# Substitutions in a nanobody designed against a VOC domain-containing protein

The target was a VOC domain-containing protein: MANALAVQGIKLHVYPVKDLEKAKAVFTKLLGTEPYADSPYYVGFKVGDQEIGLDPNAHRNGITAPLDYFQVADVETSFHALVKAGVEVHQPLKEVSPGLKIAIMKDADGNLIGLTQK

The starting nanobody, numbered sequentially along its chain, was: QLQLVESGGGLVQAGGSLRLSCTASGSFAIMGWFRQGPGKEREFVASIDGSDGSTYYADSVKGRFTISRDNAKNTLYLQMNSLKSEDTAVYYCAAGANPYSPDPFDHWGKGTRVTVSS

Structure prediction before any mutation:
């Protein structure tokens, strides 16, 4: 394992939505499955080893376009390597729930880049 | 309004067993149990991820407590074995609608009291 930044894939895709129920109906039809998480605050779909999330509050957090999370083996190492390389931090590294760490970076064009470790 | 209702608390002798239940009114992305002992801050006990079923436990309960979920009944369980006096607490069911928010456990039940007598 020579590459400390090895990406395992893009496993989480979060869509900012303004009308959660309309978006849920579209994604249920598109994905052909019921959401595993279904509330007024977040709708989550599991599709194989990937997750599609609908977040009705994303705009309030400055997230206005779909956000891809790159799953990495060691998010702390990847986060610090990107910071050292001068990549802007949008949301600092945090364990948001047991066993789930995330960070959100921002590139020079303003695109948000998610990092996850699970 | 999403609601969580705990049941199954009571008085039990040290070394005994007890099973807590929590009925949820919706599908949450993460669910778990917390507890608050006399004069202590509320502490994490166990959680289960709604997307893949992964479980996490506080060190103080590993090997003695088992968290599980019945998706058909929207019910979360905590099987507590080998109970000790330090397990005496009010046990709270908790859930997170958005597992990627900075505070993922944002829904709470009223709690059920567990008393372990020596």
């Amino acid at each position: 394992m020579a590459n400390a930044l090895a990406v395992q894939g893009i496993k989480l895709h979060v869509y900012p939505v303004k009308d959660l129920e309309k978006a849920k109906a579209v994604f249920t039809k598109l994905l052909g499955t019921e959401p595993y998480a279904d509330s007024p605050y977040y709708v989550g779909f599991k599709v194989g080893d990937q997750e599609i999330g609908l977040d009705p509050n994303a705009h309030r957090n400055g997230i206005t376009a779909p956000l891809d999370y790159f799953q990495v083996a060691d998010v702390e190492t990847s986060f610090h390597a990107l910071v050292k390389a001068g990549v802007e931090v949008h949301q600092p590294l945090k364990e948001v729930s047991p066993g789930l760490k995330i960070a959100i970076m921002k590139d020079a064009d303003g695109n948000l880049i998610g990092l996850t470790q699970k | 309004q999403l609601q969580l209702v705990e049941s199954g608390g009571g008085l039990v002798q040290a070394g005994g067993s007890l099973r807590l239940s929590c009925t949820a009114s919706g599908s949450f992305a993460i669910m778990g149990w917390f507890r608050q002992g006399p004069g202590k801050e509320r502490e994490f006990v166990a959680s289960i991820d709604g997307s893949d079923g992964s479980t996490y436990y506080a060190d103080s309960v590993k090997g003695r407590f088992t968290i599980s979920r019945d998706n058909a009944k929207n019910t979360l369980y905590l099987q507590m074995n080998s109970l000790k006096s330090e397990d005496t607490a009010v046990y709270y069911c908790a859930a997170g609608a958005n597992p990627y928010s900075p505070d993922p456990f944002d829904h709470w039940g009223k709690g059920t009291r567990v008393t372990v007598s020596s």

All structures and outcomes here were computed by a structure prediction model rather than measured, and real binding may differ.

## His107Trp

The first candidate, His107Trp, was about equal to the starting design by the score. Either ring lay against target Tyr41, but with tryptophan, binder Leu2 lost touch with target Pro40 and Tyr41. The larger ring brought no net gain, and the starting design remained the baseline.

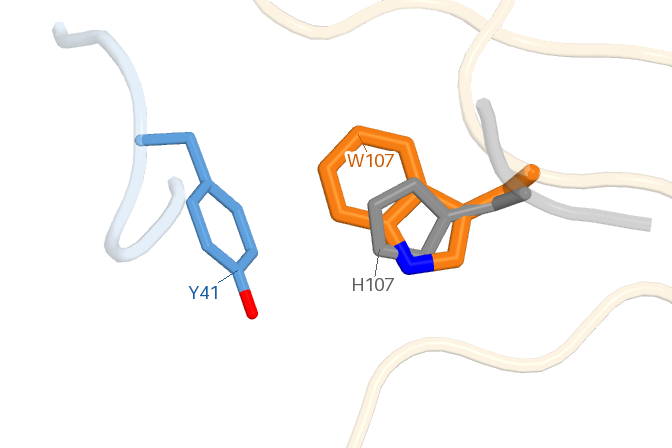
His107Trp beside target Tyr41, with the old side chain in gray, the new one in orange and the target in blue. The close-ups each come from a single predicted structure, whose polar contacts are dashed; the text follows the consensus of the predictions, so the two can differ.

## Asn98Ser

Asn98Ser made neither a better nor a poorer predicted binder, and was not kept. Serine still touched target Tyr42 but lacked asparagine's hydrogen bond to target Asp55. Binder Tyr100 also lost its bond to target Glu51, while binder Leu2 reached target Ser39.

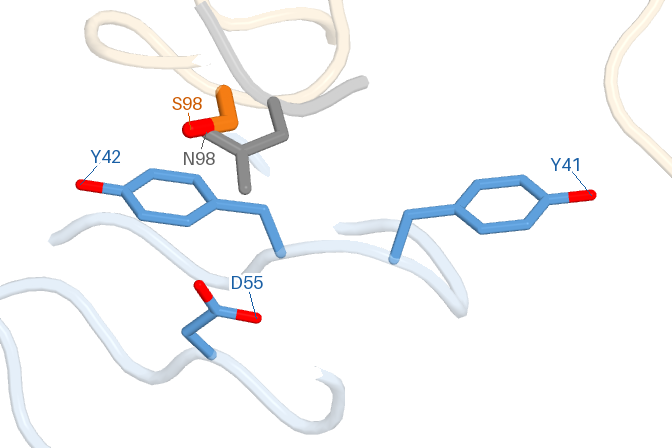
Asn98Ser with target Tyr41, Tyr42 and Asp55.

## Ser47Thr

With Ser47Thr, the score hardly moved. Threonine, larger by a methyl group, rested on target Pro98, which serine had only grazed, and binder Phe105 met target Ser97. These extra contacts apparently counted for little, and the baseline stood.

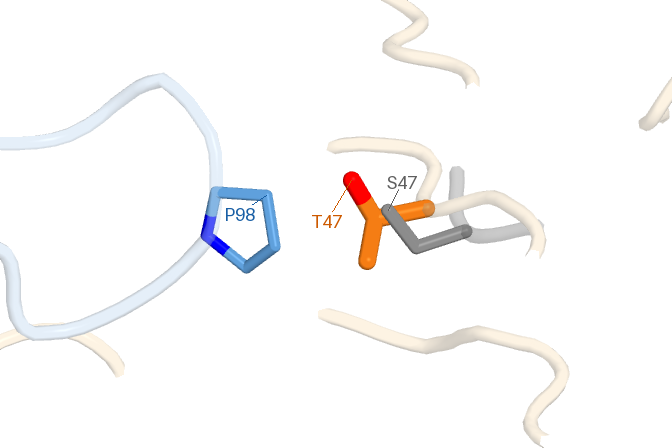
Ser47Thr next to target Pro98.

## Tyr100Leu

Tyr100Leu gave a better predicted binder and became the baseline. Tyrosine had lain against target Leu12, Tyr42, Glu51 and Leu100, with a hydrogen bond to Glu51. The binder's new leucine kept target Leu12 and exchanged the rest for target Val14, Tyr69 and Ile102. A branched aliphatic side chain probably suited this largely nonpolar pocket well enough to outweigh the lost bond.

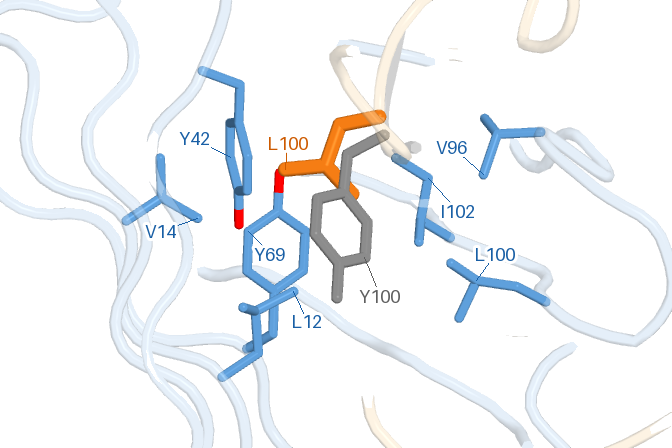
Tyr100Leu among target Leu12, Val14, Tyr42, Tyr69 and Ile102.

## Asp103Ser

The Asp103Ser candidate scored much like the baseline and was set aside. Neither side chain had a lasting contact with the target, suggesting that the negative charge contributed little here.

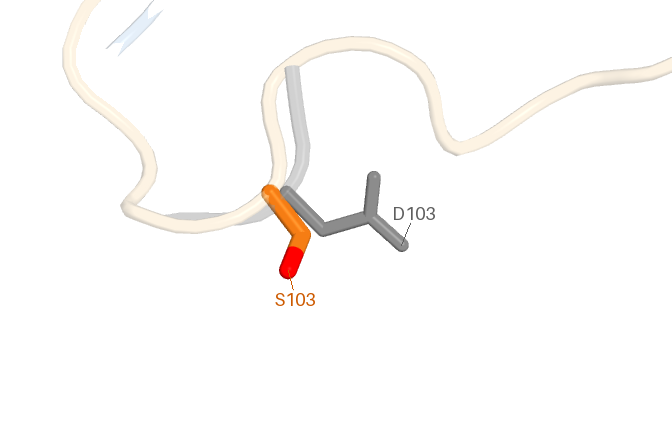
Asp103Ser, with no target residue near enough to draw.

## Ala29Leu

Ala29Leu produced a far poorer predicted binder. Alanine had just brushed target Tyr36 and Ala37; with leucine, the nanobody could not be placed reliably on the target. There may have been too little room for a larger side chain.

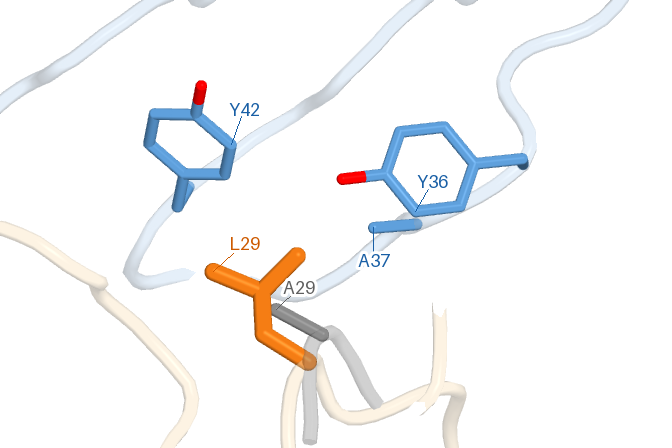
Ala29Leu near target Tyr36, Ala37 and Tyr42.

## Ser27Ile

Ser27Ile was neither superior nor inferior by the score, so serine stayed. Both residues sat against target Ala37 and Asp38 and formed a backbone-to-backbone hydrogen bond with Asp38. Such a bond needs no particular side chain, which may explain the tolerance.

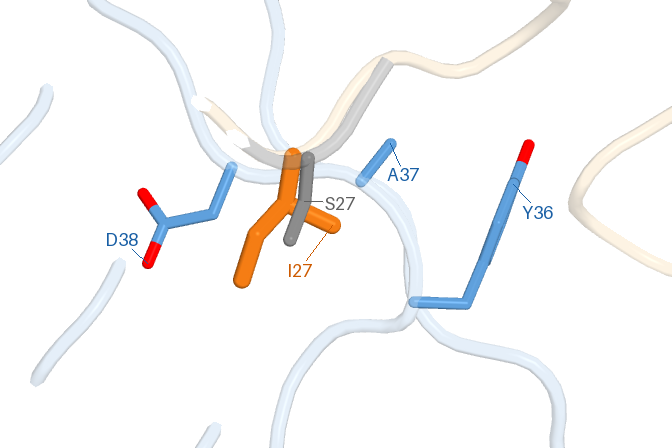
Ser27Ile alongside target Tyr36, Ala37 and Asp38.

## Ser51Val, Tyr56Met and Asn98Tyr

Together, Ser51Val, Tyr56Met and Asn98Tyr were far inferior by the score. In the baseline, binder Ser51 had touched target Tyr36, binder Tyr56 had covered target Pro98 and Gly99, and binder Asn98 had met target Tyr42 while hydrogen-bonding to Asp55. The candidate yielded no dependable arrangement of the complex. Crowding by the new tyrosine was plausible, but no substitution could be singled out.

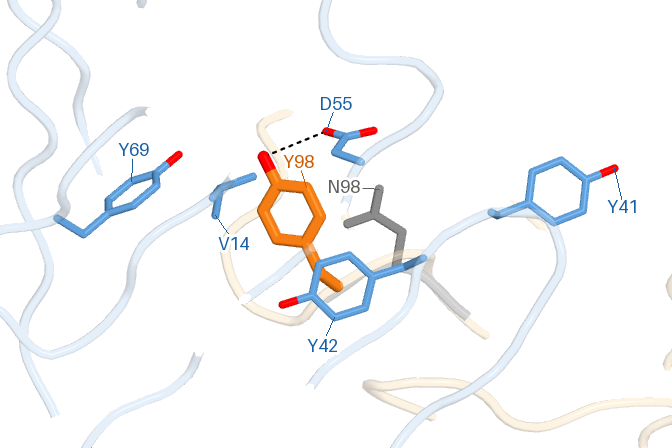
Asn98Tyr with target Val14, Tyr41, Tyr42, Asp55 and Tyr69.

## Phe28Tyr, Ala97Gly and Asn98Ser

Combining Phe28Tyr, Ala97Gly and Asn98Ser made a far better predicted binder, and all three entered the baseline. Binder Tyr28 settled on target Ser39, whereas phenylalanine had only skimmed target Tyr36 and Ala37. Glycine gave up alanine's contact with target Tyr41. Binder Ser98 stayed against target Tyr42 and, this time, preserved the hydrogen bond to target Asp55.

Elsewhere, binder Ser27 gained a hydrogen bond to the backbone of target Asp38 while leaving Ala37, binder Ala29 reached target Tyr42, and binder Ser47 bonded to target Ser97. Binder Tyr56 left target Pro98 and Gly99. Smaller residues at 97 and 98 may have let the loops seat differently, but Asn98Ser alone had earlier done little, so the gain belonged to the combination.

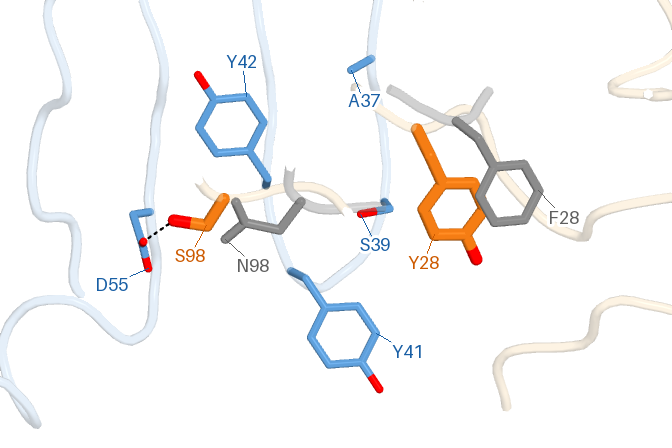
Asn98Ser and Phe28Tyr with target Ala37, Ser39, Tyr41, Tyr42 and Asp55.

## Gly50Met, Ser98Ile and His107Trp

The candidate carrying Gly50Met, Ser98Ile and His107Trp was a poorer predicted binder. Methionine, like glycine, scarcely reached target Tyr36, and tryptophan spread over target Pro40 as well as Tyr41. Isoleucine pressed against target Tyr42 and Asp55 without serine's hydrogen bond, and binder Ser27 lost its new bond to target Asp38. Placing hydrocarbon against a carboxylate may have been costly, although that change was not tested alone.

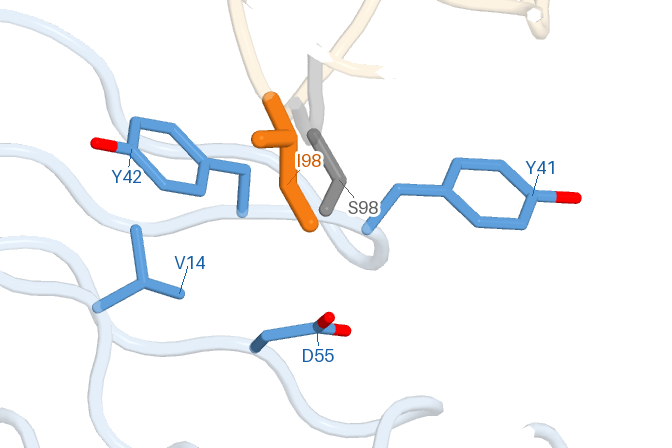
Ser98Ile with target Val14, Tyr41, Tyr42 and Asp55.

## Phe105Tyr

Phe105Tyr was superior by the score and was carried forward. Phenylalanine had made only glancing contact with target Val96, whereas tyrosine hydrogen-bonded to that residue's backbone. Binder Ile30 also came against target Val96, though binder Leu100 left target Ala58. The added hydroxyl probably anchored a ring that had contributed little.

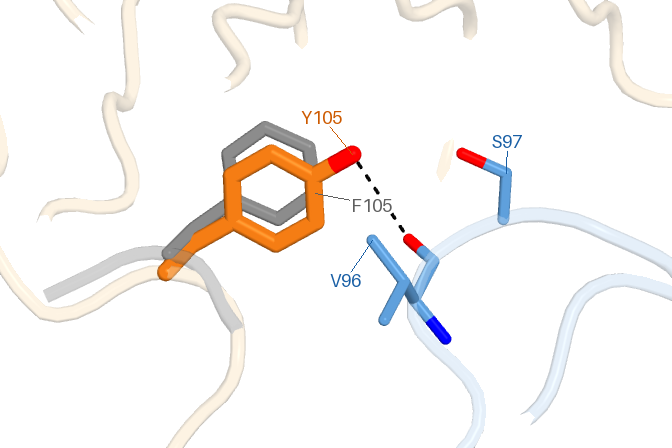
Phe105Tyr beside target Val96 and Ser97.

## Ser51Glu

Ser51Glu proved inferior by the score. The glutamate kept the contact with target Tyr36 and formed a salt bridge with target Lys46, but serine's hydrogen bond to target Glu51 disappeared. Losing that bond and bringing two carboxylates near each other may have cost more than the salt bridge returned.

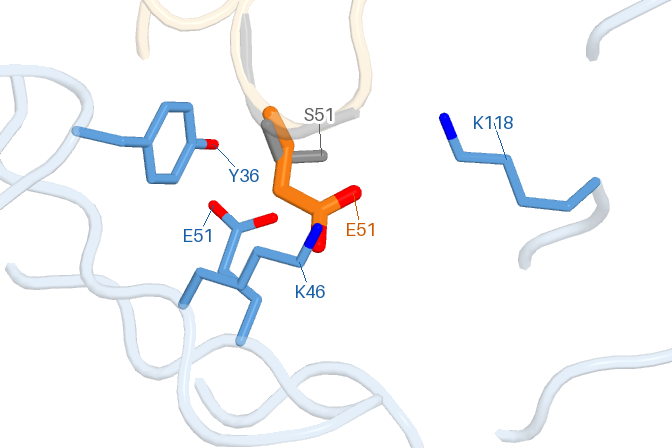
Ser51Glu among target Tyr36, Lys46, Glu51 and Lys118.

## Ser98Asn, Pro99Phe and Tyr105Phe

Ser98Asn, Pro99Phe and Tyr105Phe jointly gave a much poorer predicted binder. Each position lost a hydrogen bond: binder residue 98 to target Asp55, the backbone of residue 99 to target Lys94, and residue 105 to the backbone of target Val96. Proline had also nestled against target Leu12, Tyr42 and Tyr69, whereas its replacement met Leu12 and Ile102. Any of these changes could have contributed.

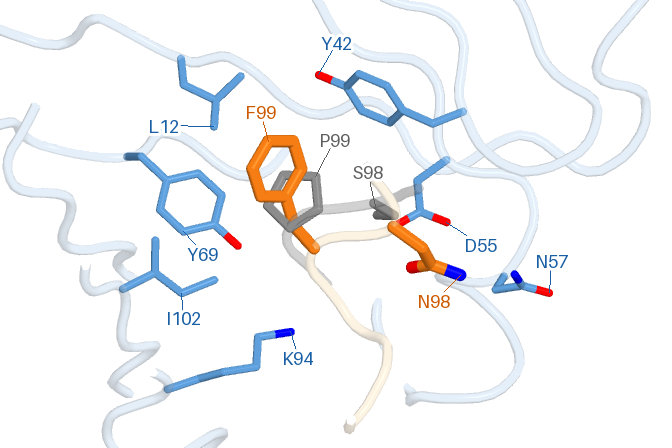
Pro99Phe and Ser98Asn with target Leu12, Tyr42, Asp55, Tyr69, Lys94 and Ile102.

## Leu100Asn

Leu100Asn left the score about level, and leucine was retained. By this stage, binder Leu100 lay against target Val14, Asp55, Ile63 and Leu67. Asparagine kept Val14 and Ile63 and hydrogen-bonded to target Asp55 and Tyr69, while the neighboring binder backbone gained bonds to target Tyr69 and Gln91. Polar bonds seemed to compensate for reduced nonpolar contact, so the pocket did not strictly require a hydrophobic occupant.

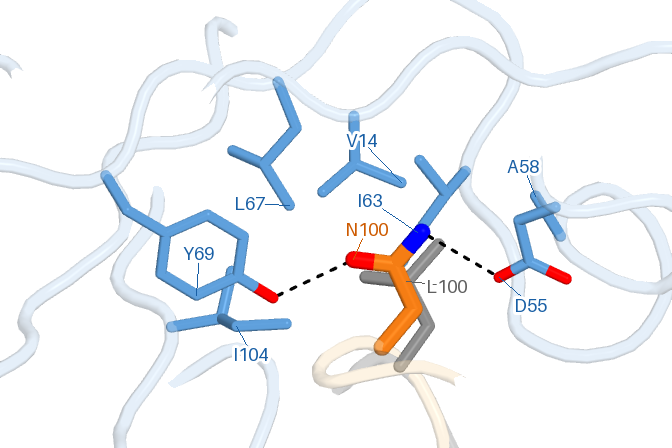
Leu100Asn among target Val14, Asp55, Ile63, Leu67 and Tyr69.

## Asp103Gly

Asp103Gly was far inferior by the score. Both residues merely grazed target Lys94, so direct contacts did not explain the result. Farther away, binder Ser27 and Ser51 lost hydrogen bonds to target Asp38 and Glu51, and binder Ile30 left target Val96. Since serine had been tolerated here in an earlier baseline, glycine's flexibility was a likelier cause than the missing charge.

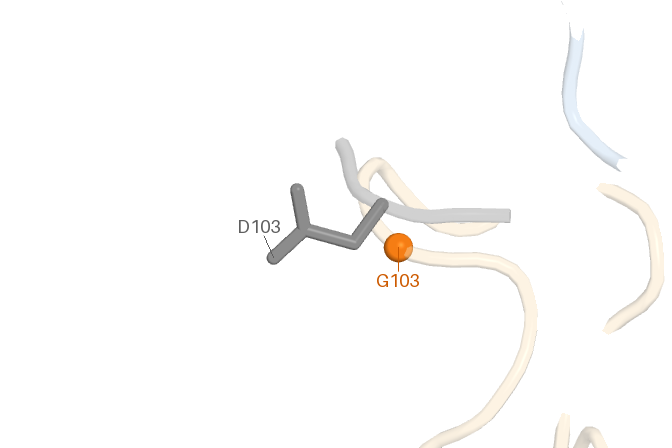
Asp103Gly, with no target residue within drawing distance.

## Gly97Trp, Pro99Leu and Leu100Met

With Gly97Trp, Pro99Leu and Leu100Met, the nanobody became a far poorer predicted binder. Tryptophan lay against target Tyr41 and Tyr42, which glycine had hardly touched, and methionine reached target Val14, Ala58, Ile63, Leu67 and Tyr69. However, leucine at 99 lost proline's close fit and its backbone bond to target Lys94, and binder Ser98 left target Tyr42. Added bulk, the loss of proline's rigidity, or both may have unseated the loop.

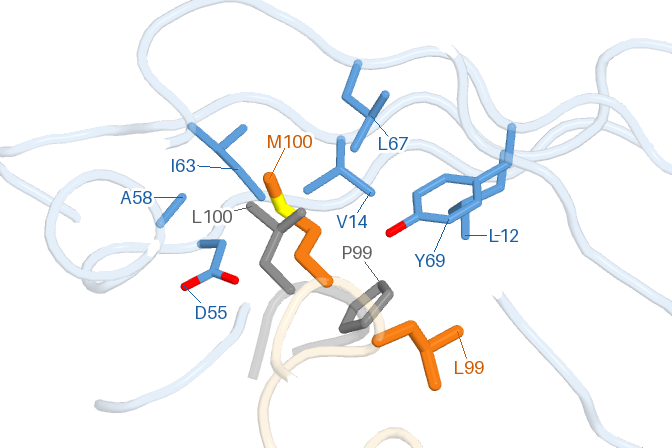
Leu100Met and Pro99Leu with target Leu12, Val14, Ala58, Ile63, Leu67 and Tyr69.

## Ser98Asn, Pro102Phe and Asp103Ser

The set of Ser98Asn, Pro102Phe and Asp103Ser was greatly inferior by the score. Local contacts offered little explanation: asparagine kept the bond to target Asp55, phenylalanine engaged target Gln91 and Lys94 more than proline had, and residue 103 lost only a marginal contact. Elsewhere, binder Ser27 and Ser47 lost hydrogen bonds to target Asp38 and Ser97, and binder Ile30 left target Val96, suggesting a wider disturbance of the fit.

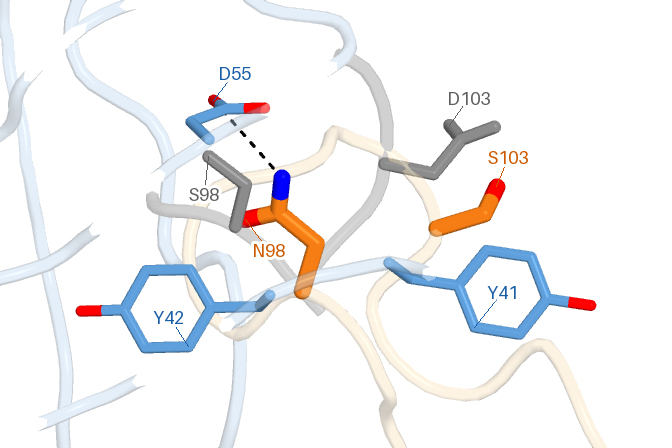
Ser98Asn and Asp103Ser with target Tyr41, Tyr42 and Asp55.

## Ser98Asn

On its own, Ser98Asn made a far poorer predicted binder. Asparagine stayed against target Tyr42 but lost the bond to Asp55, and the nanobody shifted on the target. Binder Ser27 lost a bond to target Asp38, while binder Ile30 and Pro99 parted from target Val96 and Leu12, respectively.

Serine thus mattered in this baseline, although the two residues had been interchangeable in the starting design. Because asparagine could bond to Asp55 in other candidates, serine's advantage probably lay in making that bond within the space the remodelled interface allowed.

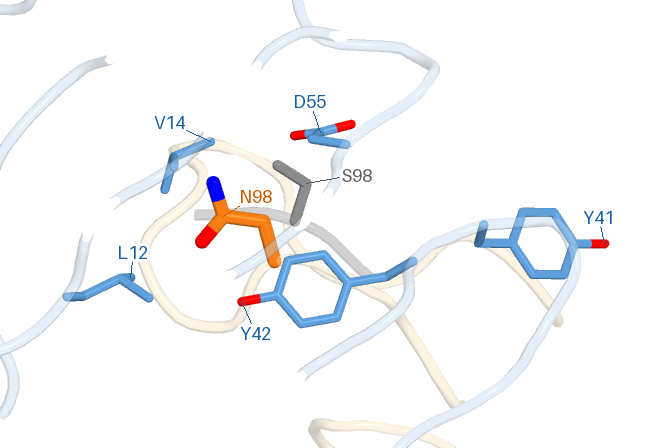
Ser98Asn with target Leu12, Val14, Tyr41, Tyr42 and Asp55.

## Ile30Phe

The Ile30Phe candidate was inferior by the score. Both side chains rested on target Val96, and the backbone of binder Pro99 gained a hydrogen bond to target Gln91. The contacts did not account for the decline, though a flat ring may have fitted less well than a branched chain.

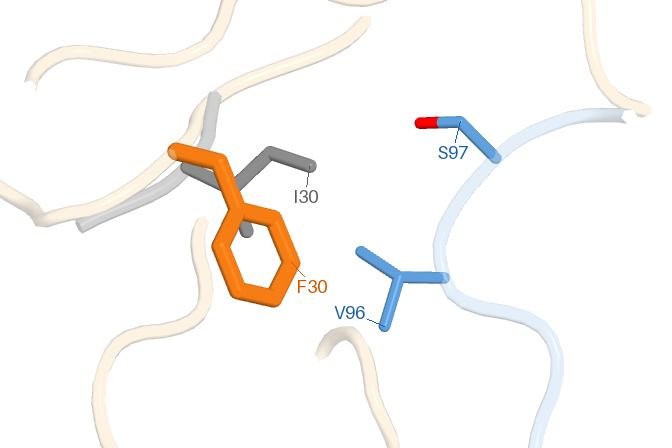
Ile30Phe beside target Val96 and Ser97.

## The final design

The best design was the baseline established by Phe105Tyr, which also carried Phe28Tyr, Ala97Gly, Asn98Ser and Tyr100Leu. It was a far better predicted binder than the starting nanobody, and its interface was modelled with confidence.

Its sequence was: QLQLVESGGGLVQAGGSLRLSCTASGSYAIMGWFRQGPGKEREFVASIDGSDGSTYYADSVKGRFTISRDNAKNTLYLQMNSLKSEDTAVYYCAAGGSPLSPDPYDHWGKGTRVTVSS

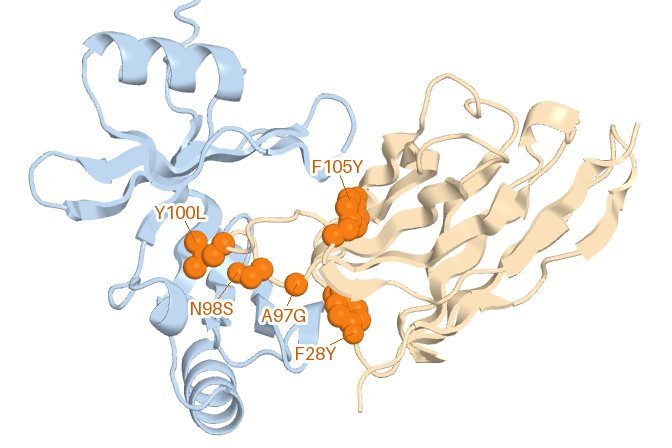
The final complex, with the target in pale blue, the binder in pale orange and the side chains that differ from the start as orange spheres.

## What the predictions favored

Much of the interface rested on binder residues 98 to 105. The predictions favored a small hydrogen-bonding serine at 98, facing target Tyr42 and Asp55, in the company of binder Gly97 and Tyr28. Proline at 99 fitted against target Leu12, Tyr42 and Tyr69, though its replacements were tested only in combinations. Position 100 suited leucine, or about equally an asparagine whose polar groups found partners. At 105, tyrosine supplied a hydroxyl for the backbone of target Val96.

Around this loop, the favored design placed binder Ile30 on target Val96 and used binder Ser27, Ser47 and Ser51 to hydrogen-bond with target Asp38, Ser97 and Glu51, respectively. The predictions disfavored leucine at 29, phenylalanine at 30, glutamate at 51, glycine at 103 and, once the loop had been remodelled, a return to asparagine at 98. On the whole, they rewarded compact side chains and well-placed hydroxyl groups over added bulk.